Student: The minibinder covers a surface of loops and neighbouring helices on its target, a cell wall hydrolase SleB domain-containing protein from Sandarakinorhabdus.

Target: MALANVTSTSPPMGGQNAAEVAAATLAQDKADDAARRQAALDPKAVNCMAKVVHHEAGNQPKKGQIAVAQVLVNRVKQGFGDHVCEVANQRGQFFRLARYKPNRKSAEWAEAVAVARAVLAGDVPDHSKGALYFRATWKPANAFFRSRTKVTRLDDHVFYR

Starting binder, 94 residues: QFRAAYGERSPRRRRIARELYEAFADVPEREVRRMANNPSEESLERLVELRRRGVSAEELIRLFRRYIAYVVYGEDVADADEVFLADLEALAAR

Co-folded model of the target and the binder:
């Protein structure tokens, strides 16, 4: 167990007002909560989501990477499967996760991992607008996508519910 | 291939999903949907075949849940679908 009894929020010298002390304490509490969420993340879920982000959106801006990752979370919530890895491994939806071997030392992989961790921790806004599907902008919508509600476009992806 | 990102099912997979729903009509819809979406087309075809030959839904669901456990908790070196197909073949041989 970490020693959490360090007195870390003593007021600065010179009698700062209560509002400044309260703001500093709140900022520290938020940082501590974020660290706890990051430490509690399921490493299997992070890995599966990072593979999807890297493979499907590795060349996209961060907002688009986040939205792609959020599609997996949305699918779990909507009952497609009980775990991000189950959803990510569903056949005909993505690629063969087990056979995908990204360069884990690359900056692009590190970015995909960071996106996955932020999304799984709930630390980023919903950029997907609840989407369950997406397609590349250069591929015309087929009958399936035409039957769905377009909810947003982010760079090279169109997102659907 | 990049087609998986689009949520589109192949014609083969759409046909097998329909057959799966028919063969497992007595199983809760959520579980059948999970089966329709997860294993390979080859494994699903075998699953439907065994169900149609009278293998109990309970035994087949148990093997499917083992497949899911492999996908979620298994090491990154094993192809969970190969394990699942091997389990189905072993059951078929009994």
């Amino acid at each position: 167990m970490a020693l959490a009894n360090v007195t870390s929020t003593s007021p600065p010298m010179g009698g700062q007002n209560a509002a400044e002390v309260a703001a500093a304490t709140l900022a520290q509490d938020k940082a501590d909560d974020a660290a706890r969420r990051q430490a509690a993340l399921d490493p299997k879920a992070v890995n599966c989501m990072a593979k999807v982000v890297h493979h499907e959106a590795g060349n996209q801006p961060k907002k688009g990477q986040i939205a792609v990752a959020q599609v997996l979370v949305n699918r779990v919530k909507q009952g497609f499967g009980d775990h991000v890895c189950e959803v990510a491994n569903q056949r005909g939806q993505f690629f063969r996760l087990a056979r995908y071997k990204p360069n884990r030392k690359s900056a692009e992989w590190a970015e995909a991992v960071a996106v996955a961790r932020a999304v799984l921790a709930g630390d980023v806004p919903d950029h997907s607008k609840g989407a369950l599907y997406f397609r590349a902008t250069w591929k015309p919508a087929n009958a399936f996508f035409r039957s769905r509600t377009k909810v947003t476009r982010l760079d090279d992806h169109v997102f659907y519910r | 291939q990049f087609r998986a990102a689009y949520g589109e099912r192949s014609p083969r997979r759409r046909r097998i999903a329909r057959e799966l729903y028919e063969a497992f009509a007595d199983v809760p819809e959520r579980e059948v949907r999970r089966m329709a979406n997860n294993p390979s087309e080859e494994s699903l075809e075998r699953l439907v075949e065994l169900r149609r030959r009278g293998v109990s839904a309970e035994e087949l669901i148990r093997l499917f849940r083992r497949y899911i456990a492999y996908v979620v908790y298994g090491e990154d070196v094993a192809d969970a679908d190969e394990v699942f197909l091997a389990d189905l073949e072993a059951l078929a041989a009994r």

Tutor: The structures and binding outcomes here are all computed, not measured. Each step mutates the working design, the best variant so far.

Student: Relative to the start, is F2→K + N38→Y + D76→Q a tighter or a looser binder?

Tutor: Looser, by prediction. The binder's loop residues F2 and N38 originally rest against target E56 and Q90, respectively, while D76 in helix 4 skims the surface. The variant cannot be placed reliably, so no single mutation takes the blame.

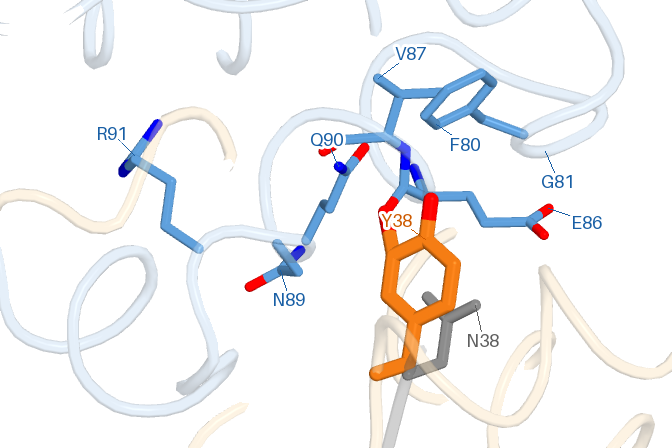
N38→Y is shown with the old side chain gray, the new one orange, and target residues, including E86, N89 and Q90, blue. The close-ups each come from a single predicted structure, whose polar contacts are dashed; only those that persist from model to model count as bonds in the text.

Student: Is E8→Y + R34→H bad news for binding?

Tutor: Yes, the prediction is worse. The binder's loop residue E8 hydrogen-bonds to target N142, and R34 in helix 2 forms salt bridges with target D82 and E86. Shorter, mostly neutral histidine probably suits those acids poorly, but no dependable structure emerges to check that.

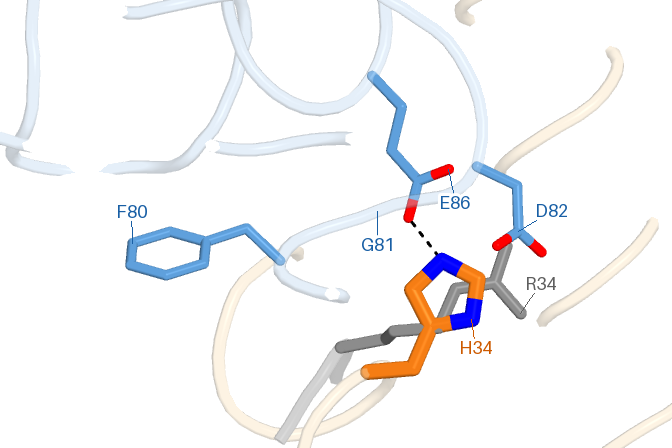
R34→H is shown near target F80, D82 and E86.

Student: Explain what N38→E does to binding.

Tutor: It impairs predicted binding, and the binder's placement becomes uncertain. A neutral amide against target Q90 becomes a longer, negatively charged side chain, which nearby target E86 may repel.

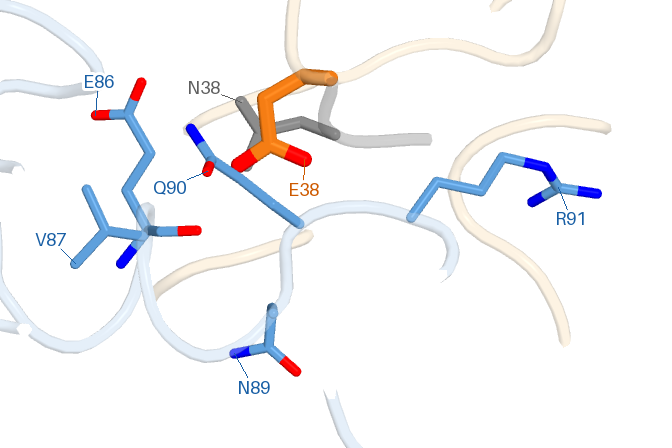
N38→E is shown beside target E86, N89, Q90 and R91.

Student: R9→W + Y73→F: keep or toss?

Tutor: Keep; modelled binding improves, and both enter the working design. The binder's loop residue R9 has no stable partner, whereas W9 brushes target R91. Removing a positive charge near that arginine may help. In helix 4, Y73 has a backbone hydrogen bond with target K44, which F73 only grazes.

Elsewhere, binder N38 gains hydrogen bonds with target E86 and R91, and binder D81 pairs with R91, although binder A4 loses its backbone bond to target Q93. The two mutations share the credit.

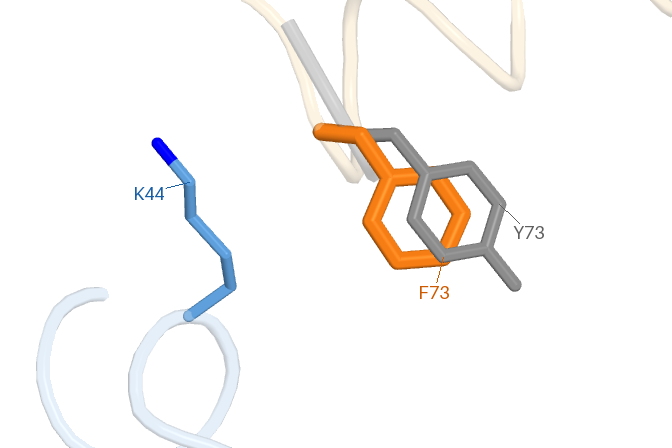
Y73→F is shown beside target K44.

Student: Is R34→K + N37→T + P39→F a downgrade?

Tutor: Yes, a large predicted downgrade, with no trustworthy bound arrangement. In the binder's helix 2, R34 pairs with target D82 and E86, while N37 lies against target Q90 and bonds backbone to backbone with R91. Loop residue P39 just reaches that same arginine. Lysine keeps the charge without arginine's broad bonding group, and the other mutations may disturb the helix's end.

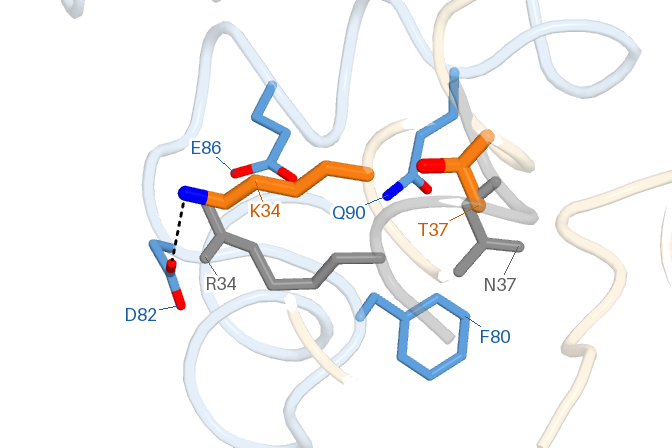
R34→K + N37→T is shown with target F80, D82, E86 and Q90.

Student: Does R3→Y bind more tightly or more loosely than the working design?

Tutor: More tightly in the prediction, so it carries forward. This binder loop position trades a hydrogen bond to the backbone of target F94 for packing against A136, and binder V72 gains contact with target C85. The ring plausibly suits alanine's small nonpolar surface.

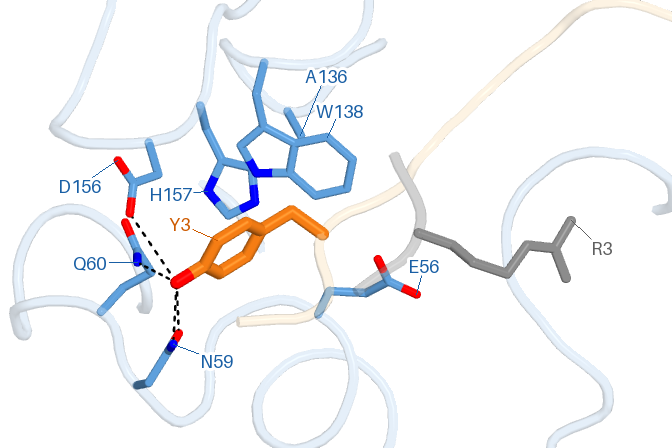
R3→Y is shown among target E56, A136, W138 and H157.

Student: Would A5→F + E75→D be bad news?

Tutor: Yes, computed binding weakens. The binder's loop residue A5 lightly touches target Q93 and F94, but phenylalanine finds no lasting contact, perhaps for lack of room. Shortening E75 in helix 4 retains a glancing contact with target K44 and loses that with A98. Binder Y6 also comes off target F145.

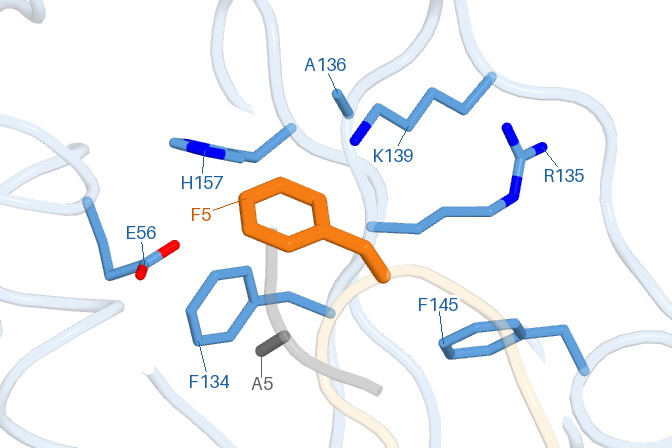
A5→F is shown with target F134, R135, A136 and F145.

Student: What does R30→Y + V72→F do to binding?

Tutor: It severely impairs predicted binding. The binder's R30, in helix 2, forms a salt bridge with target D82, and V72, in helix 4, nestles against target H83 and C85. Lost charge and added bulk are both plausible causes, but there is no reliable complex to inspect.

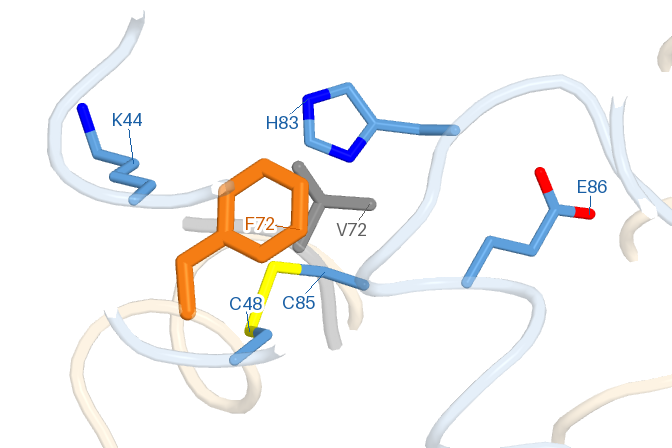
V72→F is shown near target K44, H83 and C85.

Student: Keep or toss N37→L + N38→A + A78→E?

Tutor: Toss; binding is expected to worsen. Binder L37 preserves the backbone bond with target R91 and lies against F80 and Q90, but loses asparagine's hydrogen bond to the F80 backbone. Binder A38 gives up hydrogen bonds with target E86, Q90 and R91. Those losses seem to outweigh a new salt bridge from the binder's loop residue E78 to target R96.

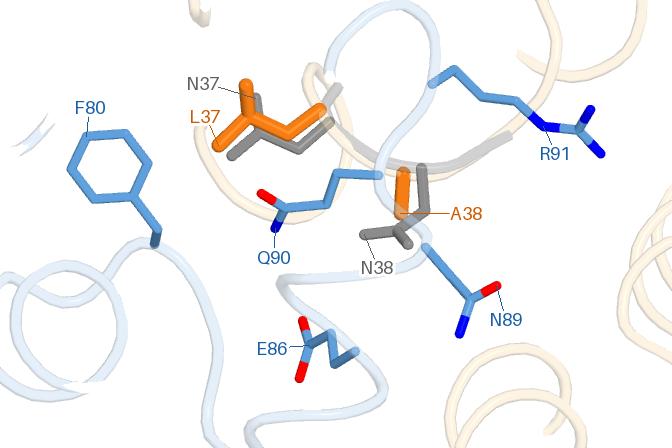
N37→L + N38→A is shown with target F80, E86, Q90 and R91.

Student: Should A5→L + V71→E count as a downgrade?

Tutor: Yes, a predicted downgrade. The binder shifts, its L5 meeting target F80 instead of Q93 and F94, and its Y6 leaving target F145. In helix 4, E71 touches target N89 as valine does, though burying a charge there may be costly.

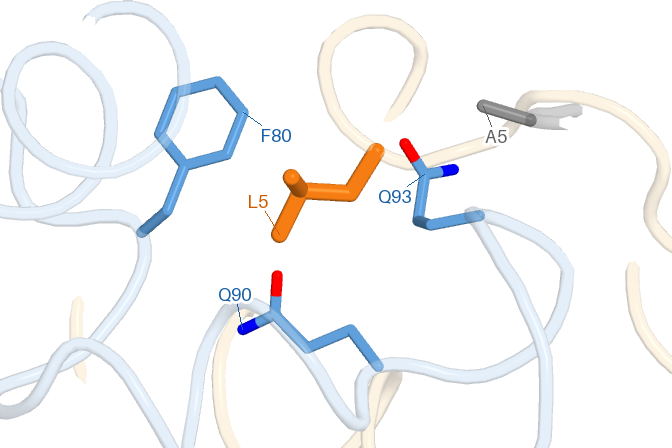
A5→L is shown near target F80, Q90 and Q93, with the old binder laid onto the new pose.

Student: Is F73→Y + A78→E + A80→P tighter or looser?

Tutor: Tighter, as modelled, and it becomes the working design. The binder's restored Y73 sits more fully against target K44. E78 only grazes target A98, without a salt bridge this time, and P80 in helix 5 brushes A98 where alanine has no steady contact. Binder N38 adds hydrogen bonds with target N89 and R96. Proline might steady the start of its helix, but no mutation is isolated here.

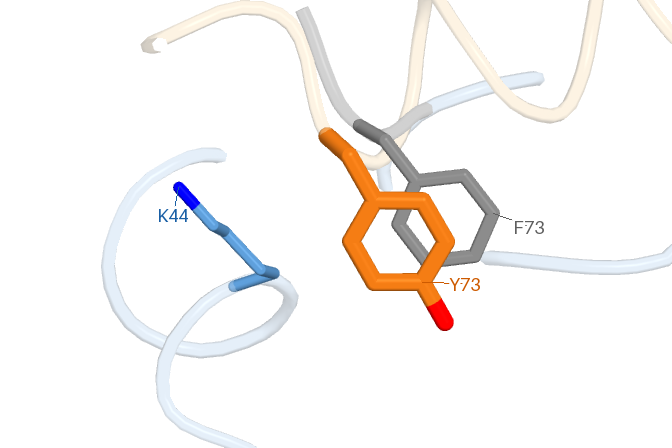
F73→Y is shown next to target K44.

Student: Is F2→T + E8→V bad news for the binder?

Tutor: Yes, predicted binding falls sharply. Binder position 2 exchanges light contact with target E56 and W138 for packing against H55, and position 8 skims target G92 either way. These modest changes hardly explain the drop, although binder N38 also loses its bonds with target N89 and R96.

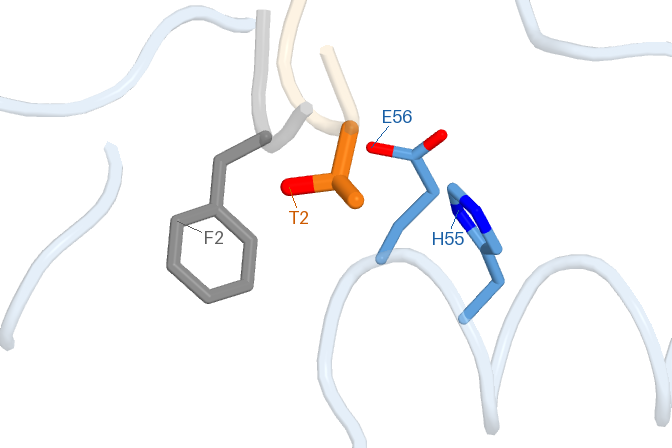
F2→T is shown near target H55 and E56, with the old binder overlaid on the new pose.

Student: Explain how A4→G + Y6→F + N38→A affects binding.

Tutor: It greatly weakens computed binding, and the binder moves. Its loop ring at position 6 leaves target F144 and F145 for R75 and Y133. Position 4 swaps faint contacts around target Q93 for one with F134, and glycine may loosen that loop. Of binder N38's hydrogen bonds, alanine retains only the backbone link to target R91.

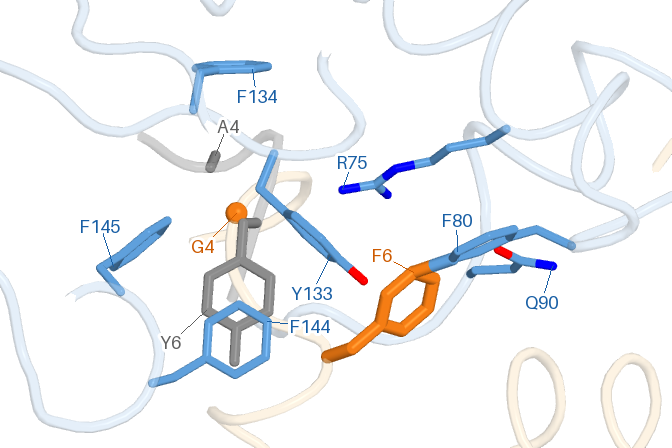
Y6→F + A4→G is shown with target R75, Y133, F134, F144 and F145, with the old binder laid onto the new pose.

Student: Q1→S + Y6→L + V71→W: keep or toss?

Tutor: Toss; the prediction is far worse. Neither residue at the binder's tip holds the target, and L6 loses tyrosine's contacts with target F144 and F145. Binder W71 reaches target A98 as well as N89, but the binder shifts, and its N38 and Y67 lose hydrogen bonds to target R96. Lost aromatic packing or tryptophan's bulk could be responsible.

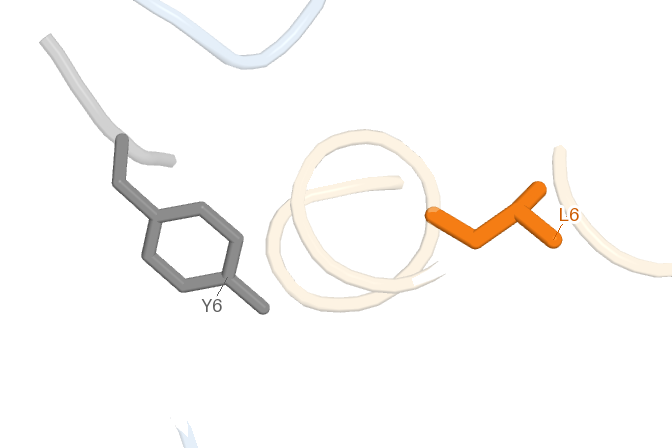
Y6→L is shown with the old binder overlaid on the new pose and no target residue close enough to draw.

Student: Is R30→T + I68→K a downgrade from the working design?

Tutor: Yes, a steep one in predicted binding. Binder T30 loses arginine's hold on target G79 and D82, probably being too short as well as uncharged. In helix 4, K68 lies against target E86 as isoleucine does, gaining no salt bridge. Binder N38 again lets go of target N89 and R96.

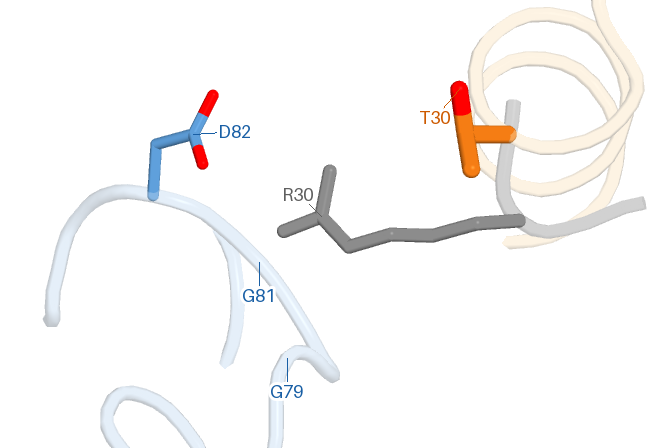
R30→T is shown with target G79, G81 and D82.

Student: Which design ranks highest overall?

Tutor: The one carrying R3→Y + R9→W + A78→E + A80→P, with position 73 back to tyrosine. It is predicted to bind far better than the start, through a confidently modelled interface.

Its sequence: QFYAAYGEWSPRRRRIARELYEAFADVPEREVRRMANNPSEESLERLVELRRRGVSAEELIRLFRRYIAYVVYGEDVEDPDEVFLADLEALAAR

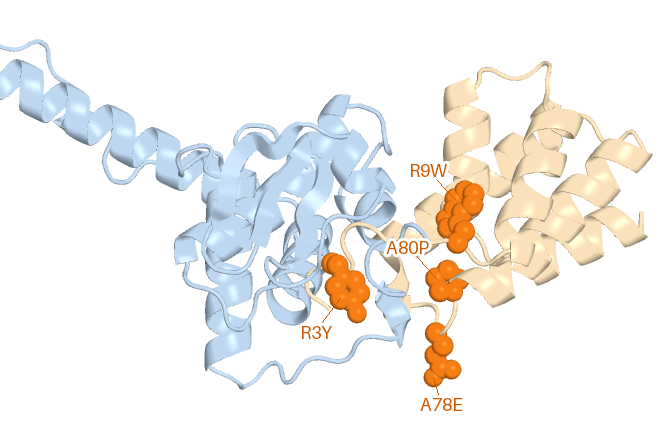
The final complex is shown with the target pale blue, the binder pale orange, and side chains that differ from the start as orange spheres.

Student: What does this target want from a binder?

Tutor: The predictions favor arginines at binder positions 30 and 34, facing target D82 and E86, and aspartates at 79 and 81, facing target R91, R96 and R99. Between these, binder N37 and N38 supply hydrogen bonds around target Q90. In the binder's opening loop, they favor aromatic residues at 3, 6 and 9 and a small alanine at 5, with Y6 against target F144 and F145. Along helix 4, they favor nonpolar I68, V71 and V72, with Y73 beside target K44.

They disfavor glutamate at binder position 38. Less certainly, because those mutations come in groups, they also argue against replacing the two arginines or asparagines, enlarging positions 5, 71 or 72, or removing the rings at 2 and 6.